# Designing a minibinder for the UPF0102 protein rosag_40260

A lone tryptophan sits among arginines on a helix of our target, the UPF0102 protein rosag_40260 from Gemmatimonadota. A 94-residue minibinder is modelled against this helix and the neighboring strands and loops.

Target: MSTAPRPSAARREPGREPGRKSDRRQAVGVLGERVAARWLERGGWEILARRFRSGHRDLDLVARLGTLVAFVEVKARRGLAFGDPIEAVRWRKQRELVRSANVWIDRHGRAGDAYRFDVVGVVLPPAQAGAGEGPAVRVRHVADAFQVPSRA

Starting binder: MADIPVVRAFPADDDDDDVLYLLEFPNGSFAILLASGGRLGIFFARPSDDDDDPNTLVARPRELPGISAEEFRAALRYDAERDTFEIPESLVER

Folding the sequences together gives this model.
């Protein structure tokens, strides 16, 4: 009876212990990144990369609007509100993100592009958000969340 | 152009109580579907009437009439080329 096709990305092993907090955050993070990407595309952005691997901290999204390239950090959670201020990116994380951005620019950058760091917050509904009034999906895009250091 | 009116579904959750899906429609729109307790709620990506901030989206739930979570999961078809699931678009239209 269990002969249904198996998706390579969504299939779970039988008997796997579900519901660990870190596992849920990984799944929410992946979904949040896809939501953020779709929201940005609706705003006219082109998604240039997802989960860009630099050897440093991965970049969640790299997006272009005209000559502007944004390195986008996605903060996703399930709940009723955004939680911590979505524009907050801790100083140590900023340094790692700048290193990753420089790798991307060295490999893919175009003359005349400007660069910026943005944050997109995504709130996904909790359980039991079915019919009627309840929590909503919320997306907030914070432009220029911290400045890219000048290369001089 | 091929006329395959499908919706791509990206499931994300390993919680036995519910599953979130990102539904991507052929016209570029999207929605979040929550399958919980045998019921489905869908959140279409559109601005709230009370929200005029262009950098913010608030999508409110609508019940998806006429289909249970079990029926929805049974309608999923795996697309090996995209490594994702597909369903007929008509299944989620209202």

Every structure and binding outcome here is computed, not measured. Each round makes two changes to the reference, the best binder so far, which makes individual credit hard to assign. Residues are the binder's unless marked as the target's.

## Round 1: L57K and E63D

L57 rests on target W39 and pairs backbones with target V139, while E63 touches target A131. If only predicted gains count, do L57K and E63D qualify?

Result: They don't; predicted binding goes down.

No reliable pose emerges. Lysine may bring unwelcome charge to a hydrophobic spot near arginines.

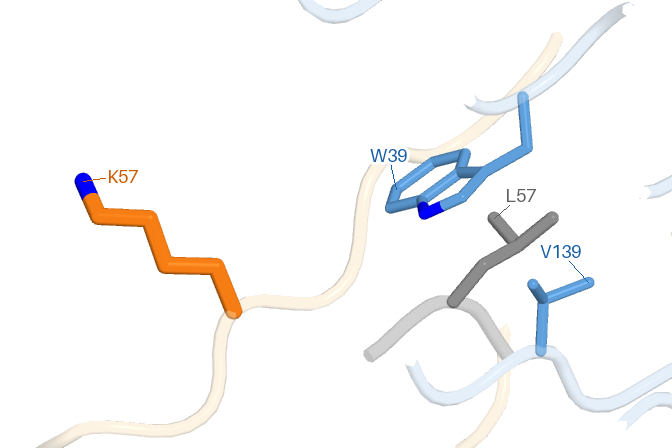
L57K by target W39 and V139, with the old side chain gray, the new one orange and target residues blue. Dashes in these pictures mark polar contacts in a single prediction; the text follows the consensus of the predictions, so the two can differ.

## Round 2: E24S and Y78V

E24 forms a salt bridge with target R38, and Y78 has no steady contact. Would E24S and Y78V give a firmer modelled grip?

Result: No, a far weaker one.

The pose is uncertain. Serine cannot supply the salt bridge, and losing the tyrosine may also unsettle the fold.

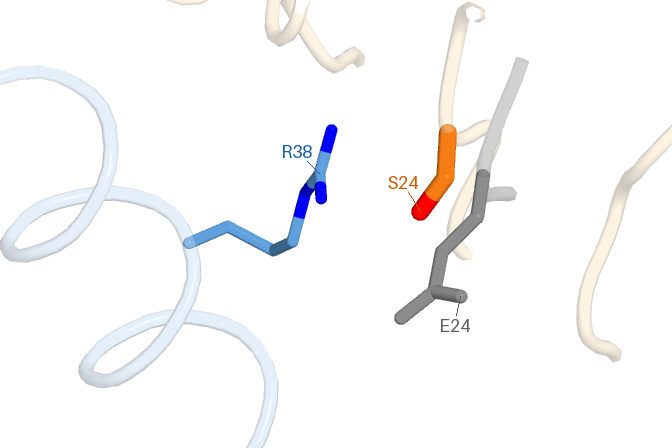
E24S by target R38.

## Round 3: D16P and F85L

Neither loop residue D16 nor strand residue F85 steadily touches the target. Is predicted binding lost with D16P and F85L?

Result: Yes, it declines sharply.

There is no dependable pose, and the old contacts offer no explanation. Proline might distort the loop.

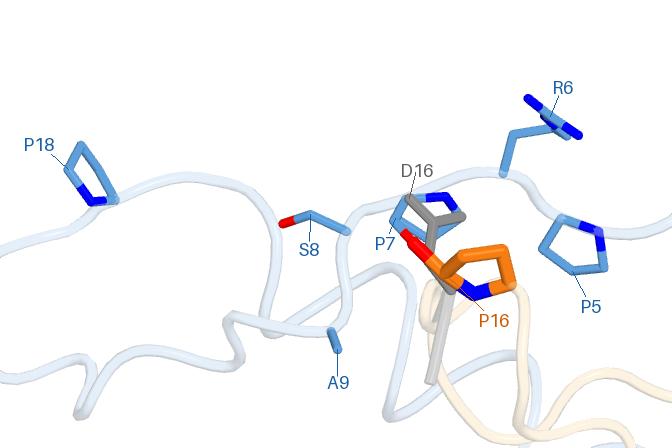
D16P with target P5 through A9 and P18.

## Round 4: L22V and F30W

L22 lies against target L31 and R34, and F30 against target V35, R38 and R42. Do L22V and F30W count as a predicted improvement?

Result: They don't; computed binding plunges.

The model cannot place the binder confidently. Valine may fall short of the helix, or tryptophan may crowd it.

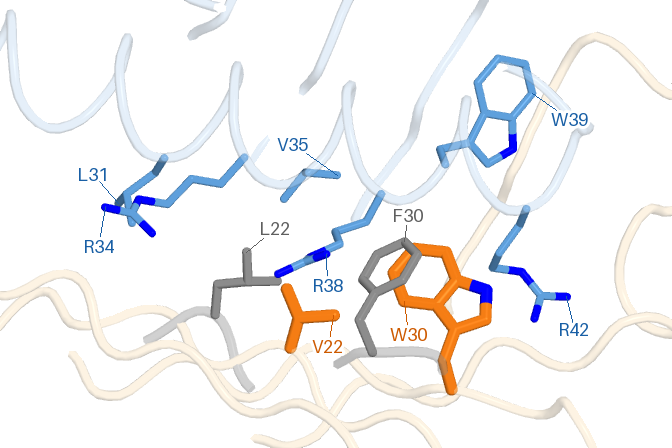
L22V and F30W by target L31, R34, V35, R38, W39 and R42.

## Round 5: L22F and Y78A

L22 still meets target L31 and R34, and Y78 has no regular partner. With L22F and Y78A, is the binder expected to hold tighter?

Result: No, much less tightly.

Again the placement is unclear. Both smaller and larger replacements for L22 have lost, suggesting a snug fit, though Y78A could be responsible here.

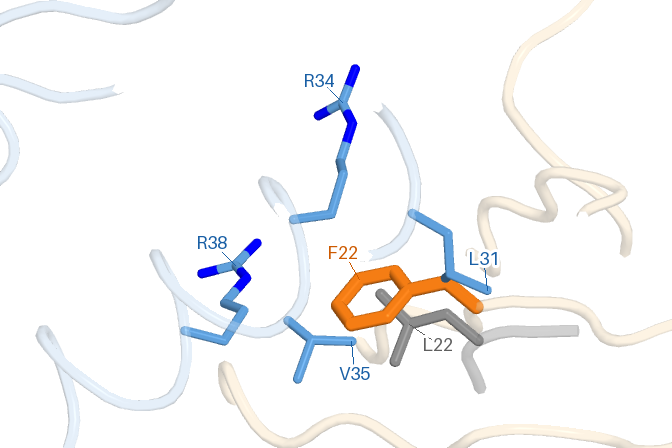
L22F by target L31, R34, V35 and R38.

## Round 6: L20E and E24K

L20 nestles among target L31, R78, L124 and P125, while E24 pairs with target R38. Does modelled binding suffer with L20E and E24K?

Result: Yes, severely.

No trustworthy pose forms. Glutamate probably buries a charge in a greasy pocket, and lysine would repel the arginine.

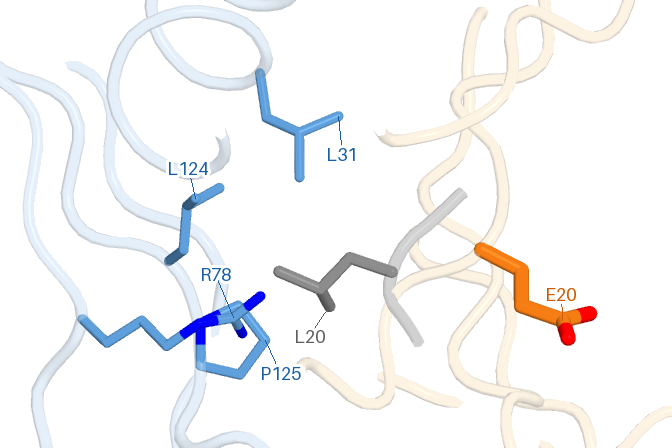
L20E among target L31, R78, L124 and P125.

## Round 7: D15W and D18Y

D15 grazes target R24. D18 forms a salt bridge with target R78 and touches target A127. Do D15W and D18Y make the cut for predicted gains?

Result: They don't; predicted binding drops steeply.

The pose is unresolved. Removing two negative charges near arginines is the likely cost. The starting design remains the reference.

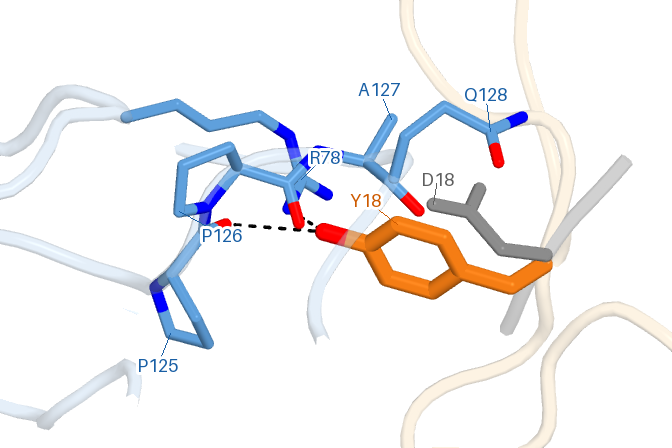
D18Y by target R78 and P125 through Q128.

## Round 8: L34Q and R77T

L34 leans on target A127 and A129, while R77 makes no lasting contact. Would L34Q and R77T strengthen the modelled hold?

Result: Yes, it is firmer, and both changes enter the reference.

Q34 hydrogen-bonds to the backbone of target P126, suggesting that this loop suits a polar partner. T77 makes no steady contact, but dropping a positive charge may help against an arginine-rich target.

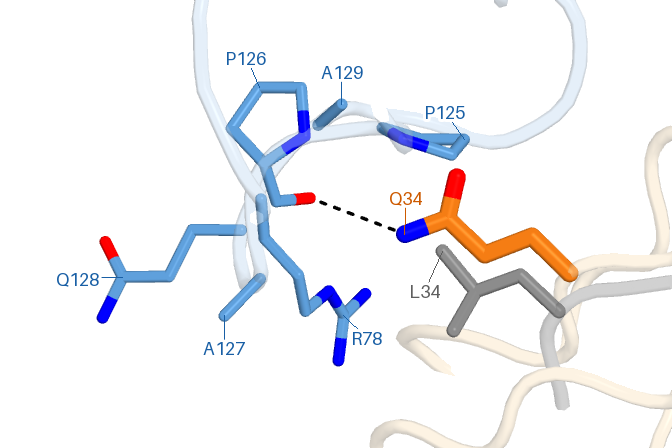
L34Q by target R78 and P125 through A129.

## Round 9: P11I and S29D

P11, in the first strand, has no stable contact, and S29 brushes target R42. Is predicted binding lost with P11I and S29D?

Result: No, it's gained, and both changes carry forward.

Neither new residue adds a firm contact, but F10 regains target R34 and A12 regains target A27 and L31, contacts lost in the previous round. Removing proline may regularize the strand, while aspartate complements the nearby arginine.

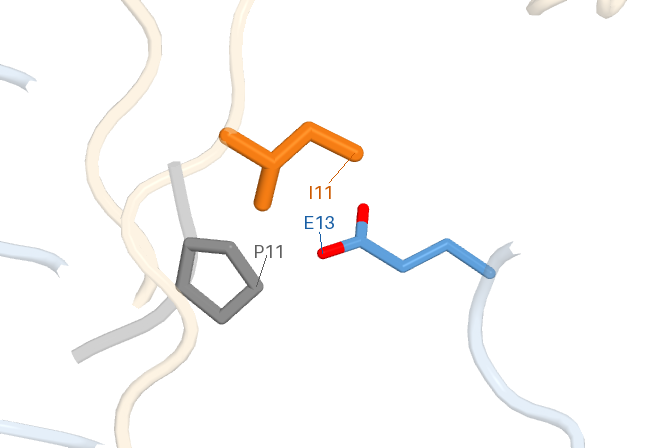
P11I with target E13, the old binder laid onto the new pose.

## Round 10: A12V and P47W

A12 touches target A27 and L31, and P47 only skims target R42. Do A12V and P47W qualify as a computed gain?

Result: They don't; predicted binding falls.

W47 reaches target W39, R42 and V139, and V12 keeps target L31 while adding a backbone hydrogen bond to target R78. But the binder shifts, and D18 and L20 both lose target R78. The added bulk may displace better interactions.

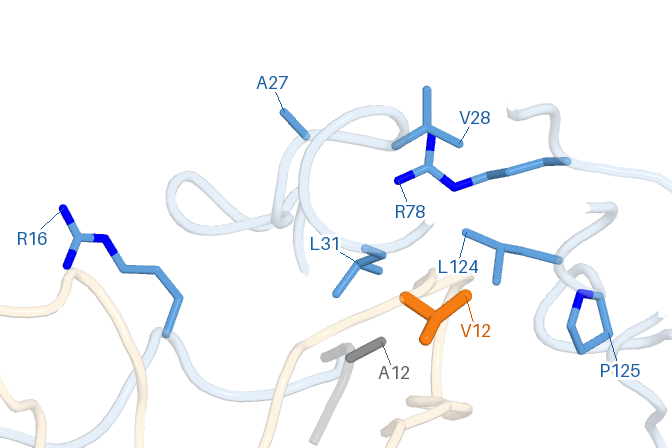
A12V by target A27, V28, L31, R78, L124 and P125.

## Round 11: Q34A and L57V

Q34 bonds to the backbone of target P126, while L57 covers target W39 and V139. Would Q34A and L57V tighten the predicted grip?

Result: No, it loosens greatly.

V57 keeps leucine's partners, but A34 trades the hydrogen bond for contact with target P125. The pose moves, and V58 and P61 lose their contacts. The missing bond is a plausible cause, though valine may contribute.

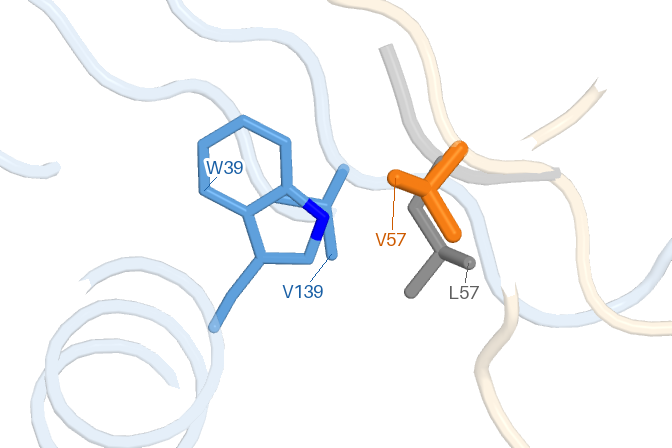
L57V by target W39 and V139.

## Round 12: F10L and N55G

F10 lies on target R34, and N55 touches target H141 and pairs with its backbone. Does expected binding slip with F10L and N55G?

Result: Yes, by a wide margin.

L10 has no steady contact, and G55 loses the pairing, despite a new salt bridge from D53 to target R140. Leucine probably covers arginine less well than a flat ring, and flexible glycine may fray the strand edge.

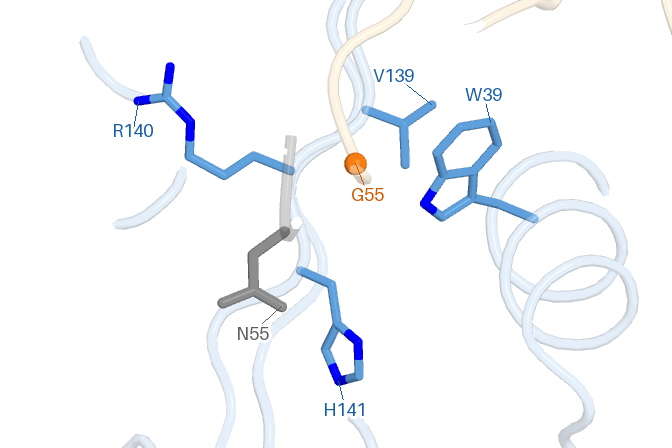
N55G by target W39, V139, R140 and H141.

## Round 13: F43Y and F85Y

F43 sits on target P125, A136 and V137, while F85 has no steady partner. Do F43Y and F85Y clear the bar for better predicted binding?

Result: They do; computed binding rises, and both join the reference.

Y43 keeps the same partners. Y85 now lies against target R24 and hydrogen-bonds to its backbone, and I11 pairs backbones with target Q26. Securing this stretch of the target may explain the gain.

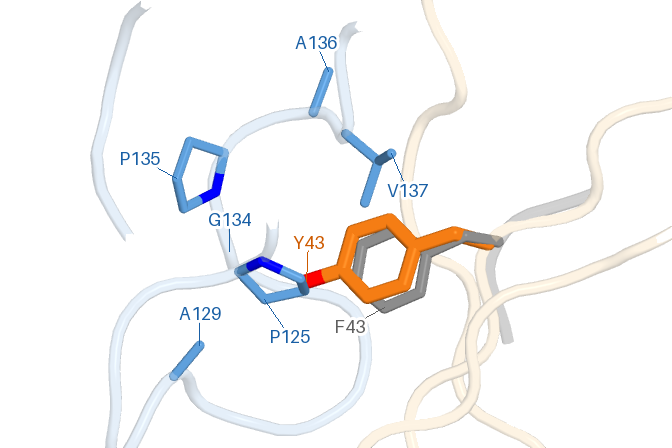
F43Y by target P125, A136 and V137.

## Round 14: S36T and A59M

S36 barely reaches target Q128 and A129, and A59 pairs backbones with target V137. Would S36T and A59M make the modelled hold firmer?

Result: No, about as firm as before, so the reference stays.

T36 touches target Q128, and M59 adds side-chain contact with target V137. Meanwhile I11 loses target R25 and Q26, perhaps cancelling any benefit.

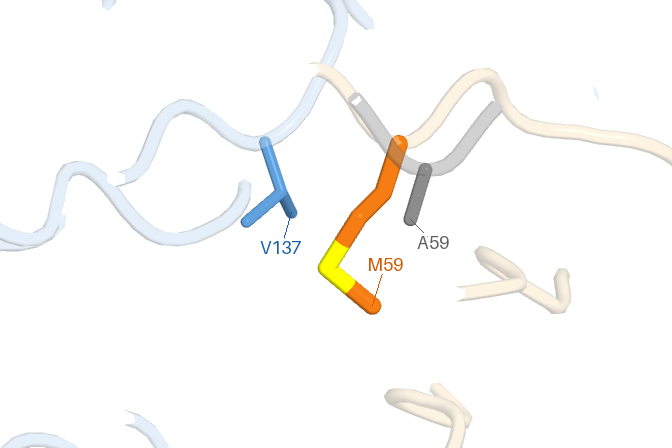
A59M by target V137.

## Round 15: N27G and A59M

N27 makes no consistent contact, and A59 meets target V137 through its backbone. Is predicted binding lost with N27G and A59M?

Result: No, it's preserved, and the reference is unchanged.

G27 stays clear, M59 again touches target V137, and I11 again loses its contacts. Methionine seems tolerated without being useful.

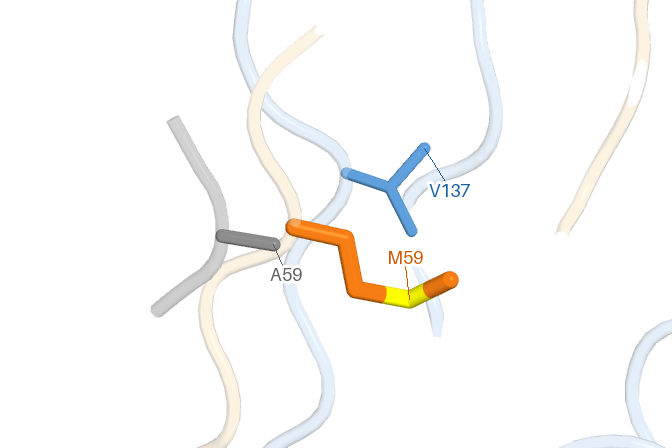
A59M by target V137, in the variant carrying N27G.

## Round 16: V6L and R73V

V6 has no steady contact. R73 forms a salt bridge with target D23, close to the like charge of target R25. Do V6L and R73V qualify as a predicted gain?

Result: They don't; modelled binding falls a long way.

Neither new residue engages the target, the pose shifts, and I11 loses its contacts. The salt bridge may have outweighed the repulsion, or L6 may disturb the fold.

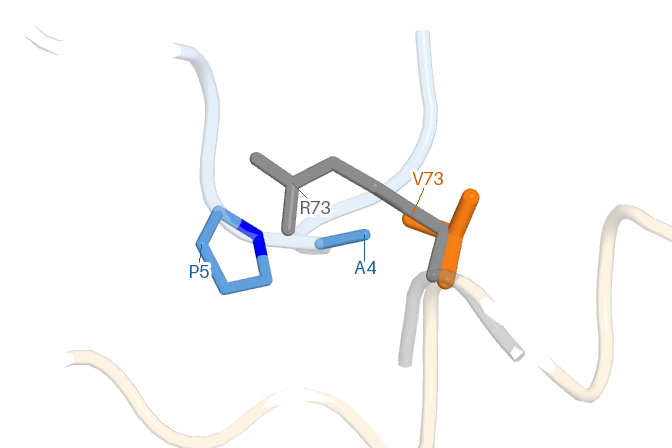
R73V with target A4 and P5, the old binder laid onto the new pose.

## What the target wants

The best design comes from round 13 and carries P11I, S29D, L34Q, F43Y, R77T and F85Y. Its modelled interface is confident, and it is predicted to bind far better than the start.

Final binder: MADIPVVRAFIADDDDDDVLYLLEFPNGDFAILQASGGRLGIYFARPSDDDDDPNTLVARPRELPGISAEEFRAALTYDAERDTYEIPESLVER

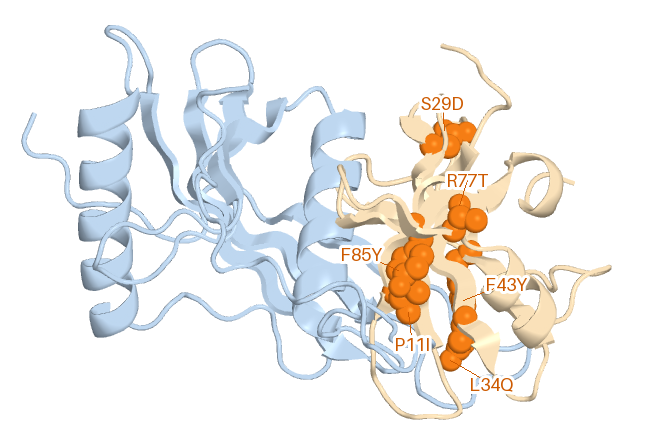
The final complex, with the target pale blue, the binder pale orange and changed side chains as orange spheres.

The predictions favor a hydrophobic center. L20, L22 and I32 cover target L31, V35, L124 and P125, F30 and L57 meet target W39, and the rings of F10 and Y43 rest on target R34 and P125 respectively.

Around it, they favor acids facing arginines: D13 with target R25, D14 and D18 with target R78, E24 with target R38, and D29 with target R42. R73 supplies the opposite charge for target D23.

At the edges, they favor hydrogen bonds to the target's backbone, from the side chain of Q34, from Y85, and from the backbones of I11, N55, L57 and A59.

With the caution that all changes came in pairs, the predictions argue against charging or resizing the central side chains, removing salt bridges, putting glycine at position 55, and adding bulk that shifts the binder.